The starting design is an antibody Fv, made of a heavy chain (HC) and a light chain (LC), set against a Streptomyces N-acetylmuramoyl-L-alanine amidase, of which the sequence here may be a single domain. All structures and binding outcomes described here are computed, not measured.

Target sequence: MVSLSNLRPGASNDDVRTVQQALIDQGHAIPSGPTGFFGEQTRTAYREEQLALGYAETEPDGIPGYASLSALGATGTT

Starting design: VH: EVQLVQSGAEVKKPGESLKISCKGSGYSFTSSNIGWVRQMPGEGLEWLGIIFPIVSYTKYSPSFQGQVTISVDKSINTAYLHWSSLKASDTAMYFCARRPGVPPDDLSKIGGLDPWGQGTLVTVSS VL: EIQMTQSPSTLSASVGDRVTITCRASQSVRFFLAWYQQKPGKAPKLLIYKADSLASGVPSRFSASGSGTEFTLTISGLQPDDFATYYCQQMRGLLHAFGQGTKVEIK

In silico complex, binder last:
């Protein structure tokens, strides 16, 4: 579905839009909506998702990884 | 041994303030999160909210937003539940519980709430 | 946010019975589901995490299954110690709602 290499801060693409919609569906705020741009609003929403998954041993960074994408239902290929 | 020890029972009047505590031991305090749960007499369990000590972030259940304050003092490994003005409807048993943290991107380590504190009975009556 | 509905609310059973408790979520919680046992005057005790994994020290007569929106807790060969109230809890997202509970009583 989505590629991790497309999901980094500053990226603009449809995979970012897919993840943004998944975060919104999970109840996280992205005030600008699913723009397709991985900006600070998207990073903040992703960080909140990481907290929700129980990331506690280190500060969550808001950067997608395979396991957190899978938990969102946005599992992709590399 | 991982433990959560709560402060003792409280008997209060409406309008009074109250802060109850939950002290963690036997683990790295910032490696886990602390949730608070209310149980009114004869009722089920209600989620109040959770605090993430590593970032000092708190998320409240909507029905409790603005009703209580959850906080931590990391220097003494203690979480708090605080009312600025108690109501009779706040009469309940209050539990804290640990949500074990997981390493980044390793969901195989997800756990449930364990352990729980012993509970703090709060009675608010005229 | 995600609402949890348990059934039944009360269950009467005898020692040795097989009992099943069901929990339904209003939207998918995947495997982020826990089960707890609570006895009067005591704190809840974790029984099951990740939908189907037994917590440390929990007898093997307890088992659980499910994913997504439908979950079950089963006690095979009910013992006197098992008469208690059982709760499911979703742990997907930041709001970790409980089911309303199922009281298991002596028949």
């Amino acid at each position: 579905m989505v590629s991790l290499s497309n999901l980094r801060p500053g990226a603009s693409n449809d995979d970012v839009r897919t993840v943004q919609q998944a975060l919104i569906d999970q109840g996280h705020a992205i005030p600008s909506g699913p723009t397709g741009f991985f900006g600070e609003q998207t990073r903040t929403a992703y960080r909140e998702e990481q907290l929700a998954l129980g990331y506690a041993e280190t500060e969550p960074d808001g950067i997608p990884g395979y396991a957190s994408l899978s938990a969102l239902g946005a599992t992709g290929t590399t | 041994e991982v433990q959560l020890v709560q402060s003792g029972a409280e008997v209060k009047k409406p309008g009074e303030s109250l802060k109850i505590s939950c002290k963690g031991s036997g683990y790295s305090f910032t490696s886990s999160n602390i949730g608070w749960v209310r149980q009114m007499p004869g009722e089920g369990l209600e989620w109040l909210g959770i605090i993430f000590p590593i970032v000092s972030y708190t998320k409240y259940s909507p029905s409790f937003q603005g009703q209580v304050t959850i906080s931590v003092d990391k220097s003494i490994n203690t979480a708090y539940l605080h009312w600025s003005s108690l109501k009779a409807s706040d009469t309940a048993m209050y539990f804290c519980a640990r949500r074990p943290g997981v390493p980044p991107d390793d969901l195989s380590k997800i756990g449930g709430l364990d352990p729980w504190g012993q509970g703090t009975l709060v009675t608010v009556s005229s | 946010e995600i609402q949890m509905t348990q059934s039944p609310s009360t269950l009467s059973a005898s020692v040795g019975d097989r009992v099943t408790i069901t929990c339904r979520a209003s939207q998918s919680v995947r495997f982020f589901l826990a089960w707890y046992q609570q006895k009067p005057g005591k704190a809840p005790k974790l029984l099951i995490y990740k939908a189907d994994s037994l917590a440390s020290g929990v007898p093997s007569r307890f088992s659980a299954s499910g994913s997504g929106t439908e979950f079950t807790l089963t006690i095979s060969g009910l013992q006197p110690d098992d008469f208690a109230t059982y709760y499911c809890q979703q742990m997907r997202g930041l709001l970790h709602a409980f089911g309303q509970g199922t009281k298991v009583e002596i028949k």

Numbering runs sequentially along each chain and follows no antibody scheme. Antibody residues are marked HC or LC, and unmarked residues belong to the target.

The Fv sits over the end of a target helix, E48 to L53, and the loop that follows it. HC F52 and HC Y57 rest against L51, with the tyrosine also hydrogen-bonding to E48, while HC I54 and HC V55 cover the loop from A56 to E59. In CDR-H3, HC R99 hydrogen-bonds to the backbone of A52, and HC V102 pairs backbone to backbone with G54. Further along, HC P104 and HC D105 meet Y55, and HC L107 lies against A67 in a second helix. LC F32 spans L53 and A71, LC R30 also reaches A71, and LC L94 lies across E48, L51 and A52. LC R92 forms a salt bridge with E49 and hydrogen bonds with Q26 and the backbone of A71.

The first mutant, HC P103D, is predicted to impair binding. The original CDR-H3 proline only grazes target Y55 and E57, and the mutant cannot be placed reliably on the target. Losing proline's rigidity may loosen the loop, or the new negative charge may repel E57.

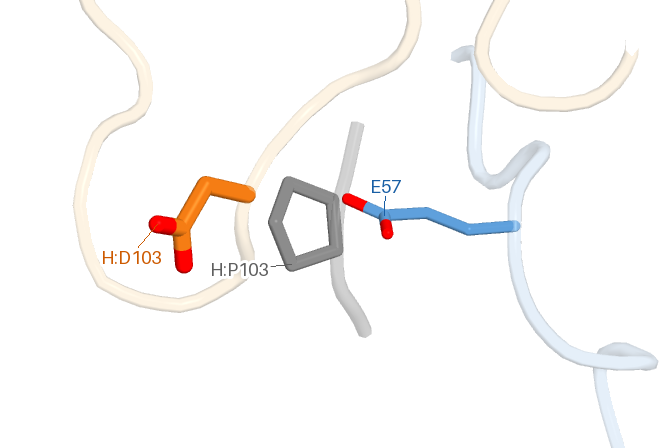
HC P103D beside target E57, with the old side chain in gray, the new one in orange and the target in blue. Only one of the repeated predictions is pictured each time, with dashes for its possible hydrogen bonds; the description keeps to bonds found in a majority of the models.

One position along, HC P104Q leaves predicted binding about the same. Glutamine lies against target Y55 as proline does, so this contact does not seem to need the proline ring. The mutation is not kept.

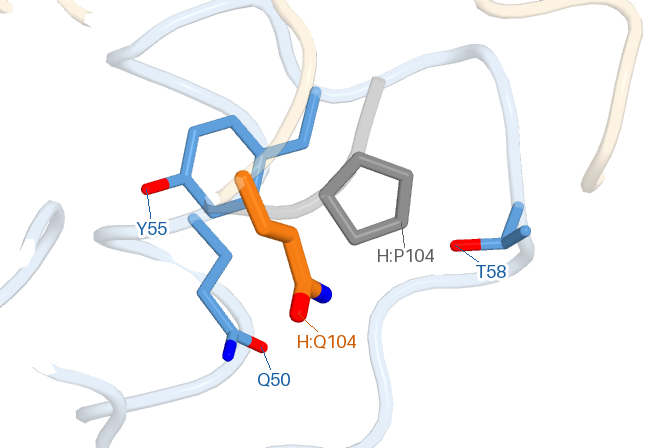
HC P104Q with target Q50, Y55 and T58.

With HC V55D in CDR-H2, the modelled interface is no better or worse. Valine's packing against target E59 gives way to a salt bridge with R47. Nearby, HC P104 picks up E59 and HC I54 lets go of T58. The gains and losses may cancel, particularly since a salt bridge must repay the cost of stripping water from its charges. Valine stays.

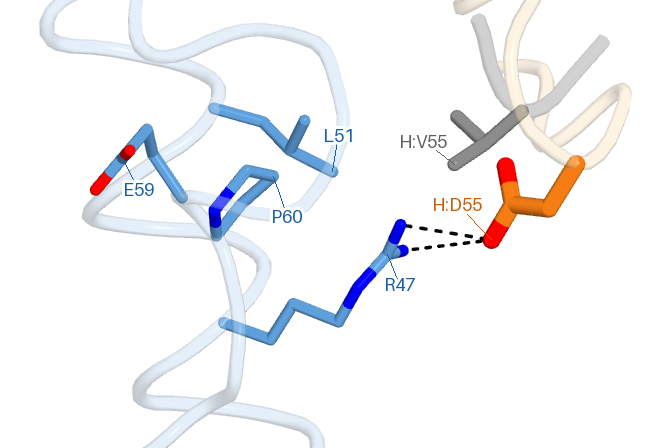
HC V55D among target R47, L51, E59 and P60.

HC S31T, in CDR-H1, makes little difference to predicted binding. Serine only brushes target A56 and E57, whereas threonine, larger by a methyl group, packs against E57. HC V55 also gains contact with L51. Added contacts do not always make a better design, and this mutation is dropped.

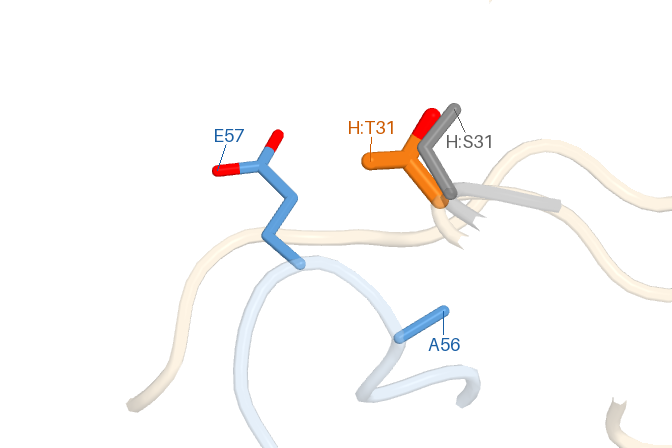
HC S31T next to target A56 and E57.

The triple mutant HC F52Y/R99D/G112L is predicted to destabilize the complex. It adds a hydroxyl to the ring on target L51, reverses the charge of the residue bonded to the A52 backbone, and puts bulk at a glycine with no lasting target contact. No dependable structure emerges. Aspartate cannot donate arginine's hydrogen bond, which makes it a suspect, but the mutations cannot be judged separately.

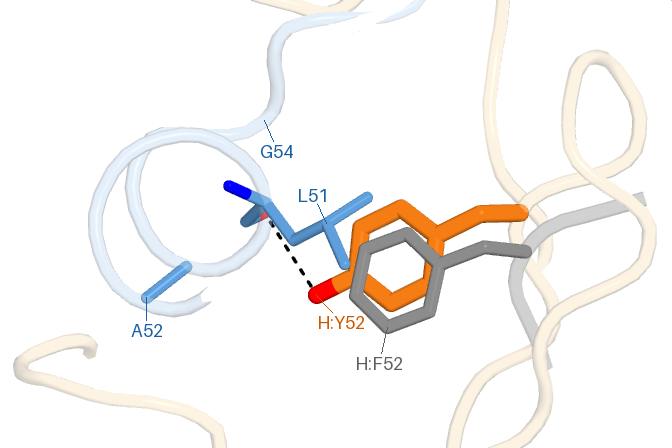
HC F52Y with target L51, A52 and G54.

Under HC P100T, the modelled interface deteriorates. The proline makes only glancing contact with target G54, and the mutant's position on the target is uncertain. Direct contacts explain little here, but the proline may help hold CDR-H3 in shape.

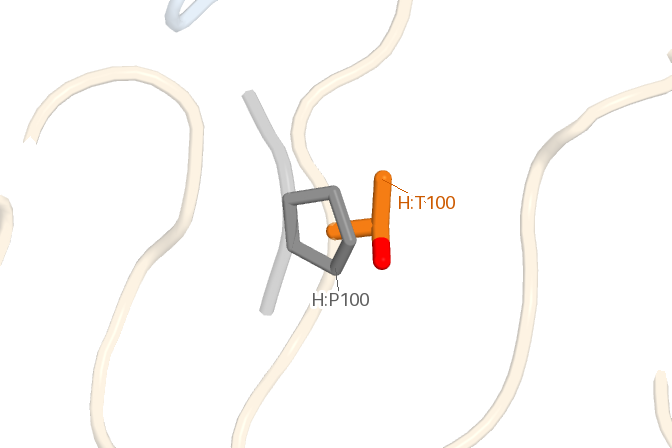
HC P100T, with no target residue near enough to draw.

HC G101T/V102I/P103Y rewrites a stretch of CDR-H3, and predicted binding holds level. The threonine packs against target A56. The isoleucine keeps the backbone bond to G54, adds one to A56 and leans on Y55, while the tyrosine touches A56 and E59 and hydrogen-bonds to E57. HC P104 also gains E59, but HC I54 loses T58 and HC V55 loses E59. CDR-H3 seems to gain its hold on the target loop at the expense of CDR-H2. The starting design remains the best design so far.

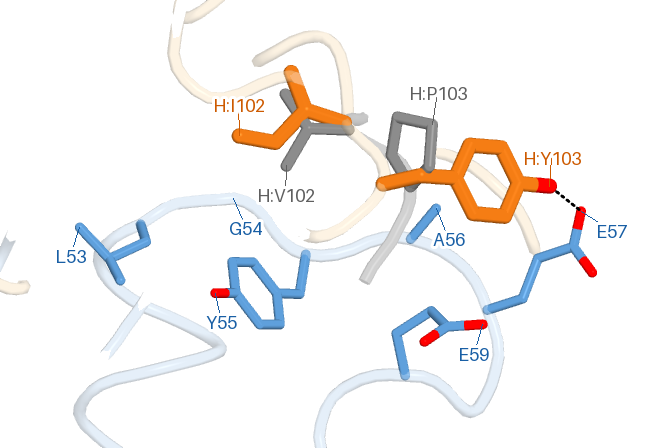
HC V102I/P103Y along target L53, G54, Y55, A56, E57 and E59.

Combining HC I54L/Y57W with LC L94R is predicted to impair binding, and the model finds no trustworthy arrangement. Leucine reshapes the side chain lying on target A56, E57 and T58. Tryptophan lacks the hydroxyl that tyrosine offers E48, and arginine brings a charge to the site on E48, L51 and A52. Any of these could be responsible.

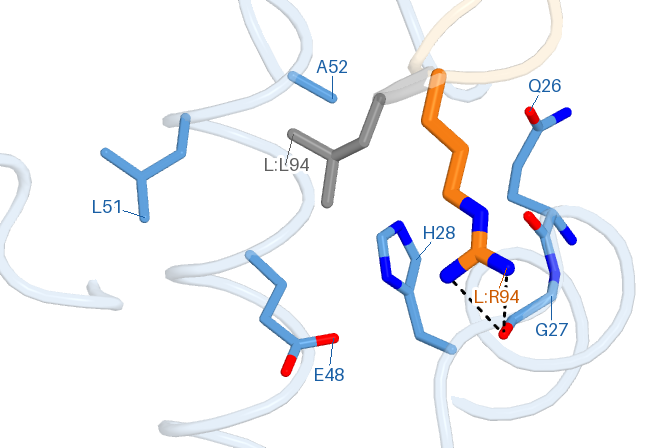
LC L94R with target Q26, G27, H28, E48, L51 and A52.

On its own, HC V102I is predicted to stabilize the complex. Valine touches only target G54, whereas the longer isoleucine also reaches Y55, and its backbone bonds to A56 as well as G54. HC V55 gains contact with L51 too. The extra carbon probably helps seat the two backbones together. The same mutation brings no net gain alongside HC G101T/P103Y, which suggests that those partners offset it. This mutant becomes the best design so far.

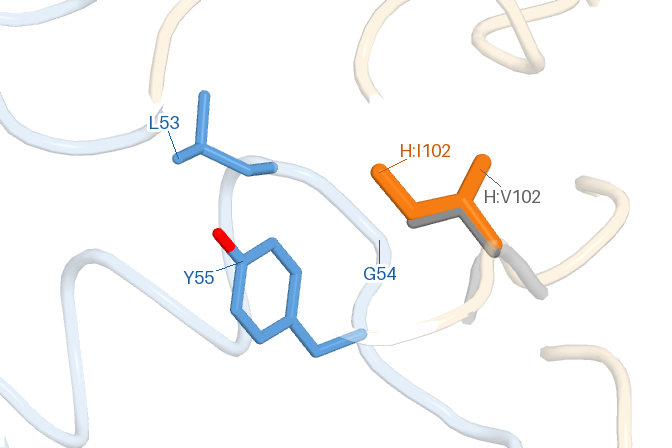
HC V102I against target L53, G54 and Y55.

Built on that design, HC R99M/L107V/I110L is predicted to impair binding severely. Methionine cannot replace arginine's hydrogen bond to the target A52 backbone, valine shortens the side chain covering L53 and A67, and leucine reshapes a residue that just skims L53. With no reliable model of the complex, the damage cannot be apportioned.

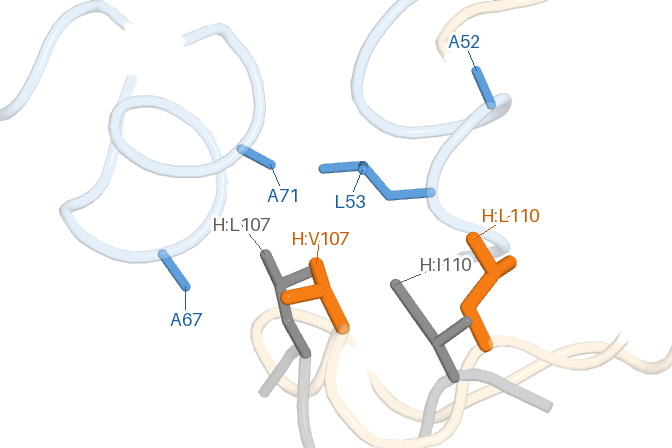
HC L107V/I110L near target A52, L53, A67 and A71.

With HC V55H/Y57R and LC G93V, the modelled interface deteriorates sharply, and the Fv has no well-defined placement. Both HC mutations put more polar side chains where the old ones pack against target L51, and the tyrosine that bonds to E48 is gone. The LC glycine lies close to Q26 and A52, where valine may not fit. Poorer packing and crowding are both plausible causes.

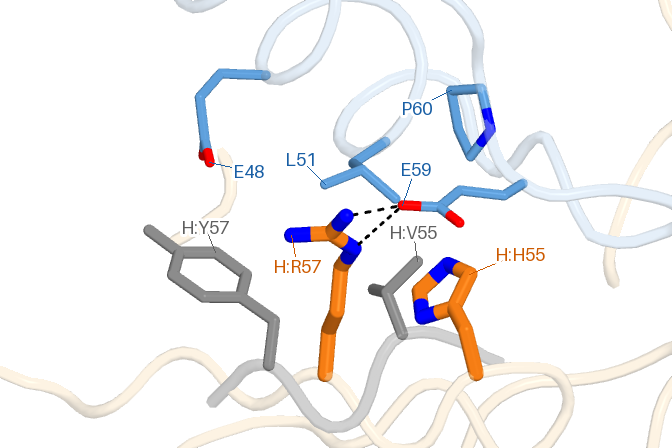
HC V55H/Y57R with target E48, L51, E59 and P60.

The single mutation HC R99L is predicted to destabilize the complex. Leucine loses the hydrogen bond to the target A52 backbone and finds no lasting contact of its own. Although HC I102 gains L53, HC D105 loses its packing on G65 and its bonds to the backbones of A67 and S68. Carbonyls at the end of a helix lack their usual partners and suit a positively charged donor. The arginine probably exploits this and, in doing so, steadies the rest of CDR-H3.

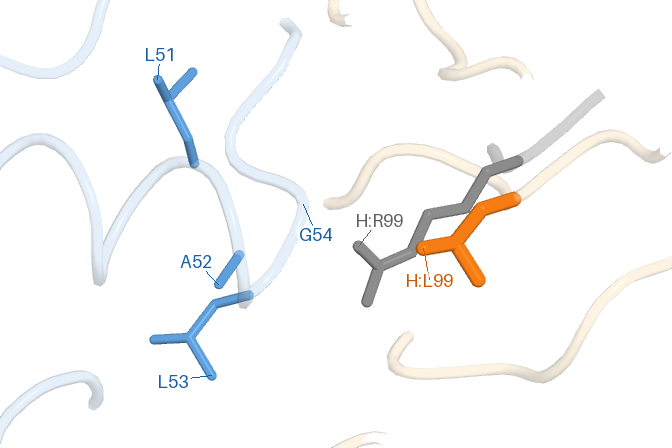
HC R99L beside target L51, A52, L53 and G54.

HC N33D/T58S/L113F is predicted to improve binding. The aspartate only grazes target L51, G54 and A56, where asparagine grazes A56 alone, and the other two positions have no stable target contact before or after. Elsewhere, HC R99 adds a hydrogen bond to the L51 backbone, while HC Y57 stops packing against L51. The benefit may be indirect, through better positioning of the arginine, but no single mutation can be credited. All three are carried forward.

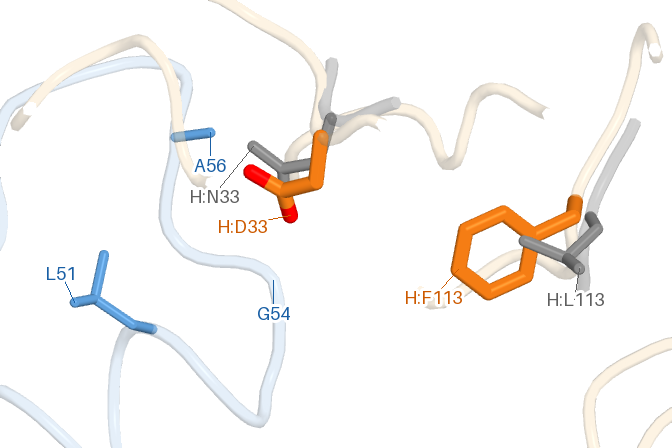
HC N33D/L113F with target L51, G54 and A56.

After HC K59H, the modelled interface is essentially unchanged. Neither lysine nor histidine engages the target consistently from this CDR-H2 position, and lysine is retained.

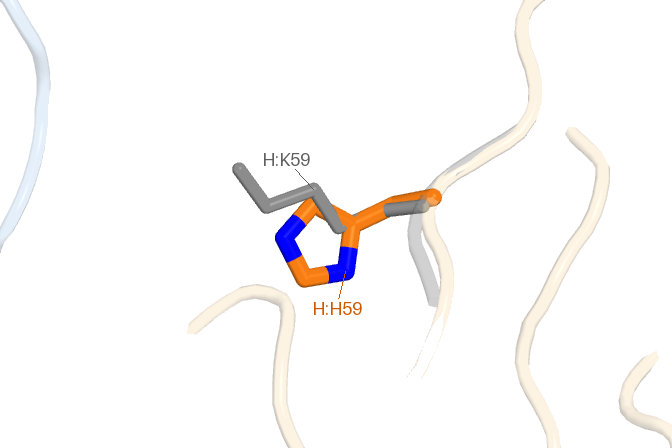
HC K59H, with no target residue within drawing distance.

In CDR-L3, LC H96K is predicted to stabilize the complex. Histidine makes no steady contact, but the long, flexible lysine hydrogen-bonds to the backbone of target A52, joining HC R99 at the helix end. HC I102 also gains a backbone bond with E57. The result fits the idea that this helix end welcomes positively charged donors, and the mutation joins the best design so far.

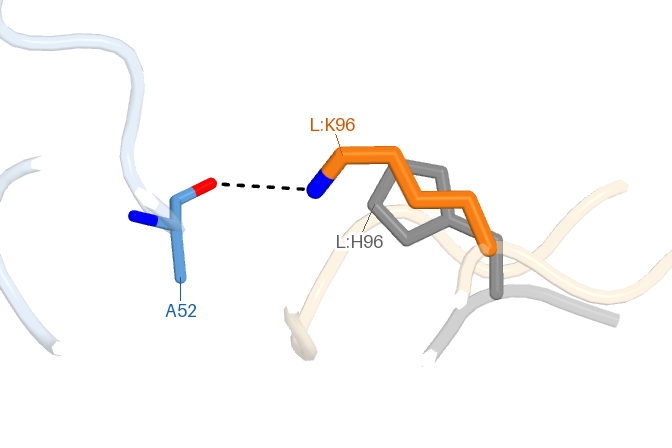
LC H96K and target A52.

LC R92Y is predicted to impair binding. Tyrosine still packs against target Q26 and bonds to the A71 backbone, and it adds packing on A71, but the salt bridge with E49 and the hydrogen bond to Q26 disappear. LC L94 gains H28, while HC I102 loses its backbone bond with E57. Extra packing appears to be a poor exchange for arginine's charge and hydrogen bonding, so arginine stays.

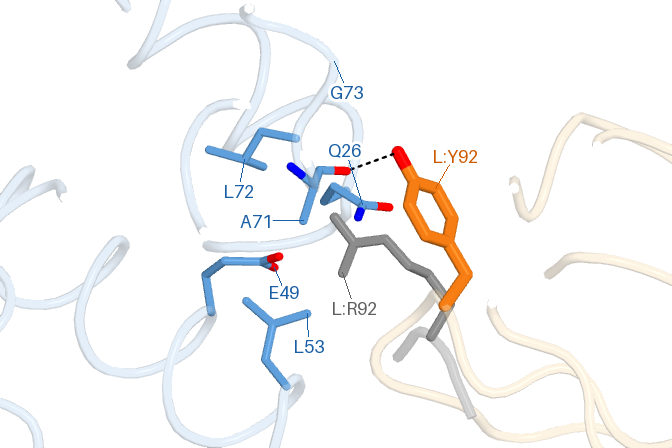
LC R92Y among target Q26, E49, L53, A71, L72 and G73.

When HC I54V/I102V is paired with LC K96W, the modelled interface deteriorates greatly. HC V54 only skims the target loop, where isoleucine packs against A56, T58 and E59. HC V102 retains G54 but loses Y55 and the bond to E57. LC W96 rests on A52 without lysine's hydrogen bond. HC D105 also loses its bonds to Y55, and HC P103 its contact with E57. New contacts from HC P104 to Y55, LC R30 to G73 and LC R92 to L72 do not compensate. Undoing two earlier gains probably contributes, though each mutation's share is unknown.

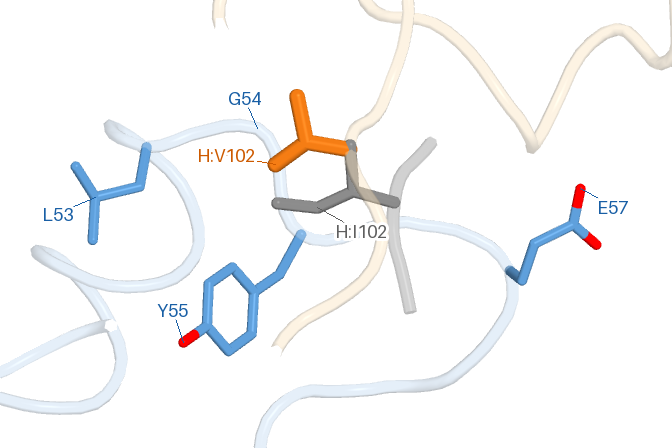
HC I102V with target L53, G54, Y55 and E57.

HC R99H/I102H together with LC R92Y is predicted to destabilize the complex markedly, leaving no credible bound structure. The mutant replaces the arginine bonded to the backbones of target L51 and A52, the isoleucine on G54 and Y55, and the arginine paired with E49. LC R92Y is already unfavorable alone, and the histidines probably compound the loss.

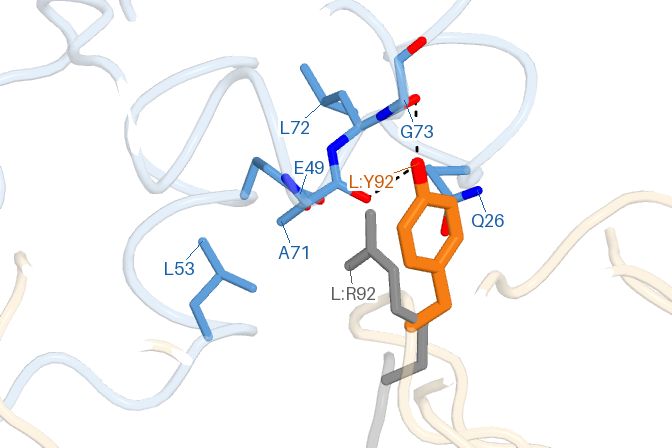
LC R92Y in this mutant, with target Q26, E49, L53, A71, L72 and G73.

The best design overall carries HC N33D/T58S/V102I/L113F and LC H96K. It is predicted to bind far better than the starting design, and its interface is modelled with confidence.

Final design: VH: EVQLVQSGAEVKKPGESLKISCKGSGYSFTSSDIGWVRQMPGEGLEWLGIIFPIVSYSKYSPSFQGQVTISVDKSINTAYLHWSSLKASDTAMYFCARRPGIPPDDLSKIGGFDPWGQGTLVTVSS VL: EIQMTQSPSTLSASVGDRVTITCRASQSVRFFLAWYQQKPGKAPKLLIYKADSLASGVPSRFSASGSGTEFTLTISGLQPDDFATYYCQQMRGLLKAFGQGTKVEIK

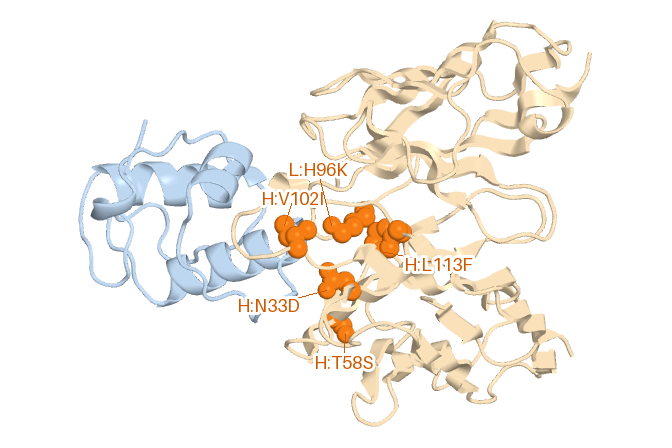
The whole final complex, with the target pale blue, the Fv pale orange and the side chains that differ from the start as orange spheres.

Against this target, the predictions favor long, positively charged donors at the helix end: HC R99 for the backbones of L51 and A52, and LC K96 for that of A52. They also favor LC R92 facing E49 and Q26. Along the target loop, they prefer HC I102 to valine, with its backbone paired to the target's and its side chain on G54 and Y55. The small, polar HC D105 bonds to Y55 and to the start of the second helix, Y66 to S68.

Around these anchors, the best model uses hydrophobic side chains: HC F52 on L51, HC I54 on the loop, HC L107 and LC F32 on L53 and the second helix, and LC L94 on E48 and A52. HC Y57 supplies a hydrogen bond to E48. Some variation is tolerated at HC S31, HC V55, HC K59 and HC P104. The predictions argue against replacing HC R99 or LC R92 with uncharged residues, against changing several core contacts at once, and against assuming that HC P100 and HC P103 are free to change because they touch the target so lightly.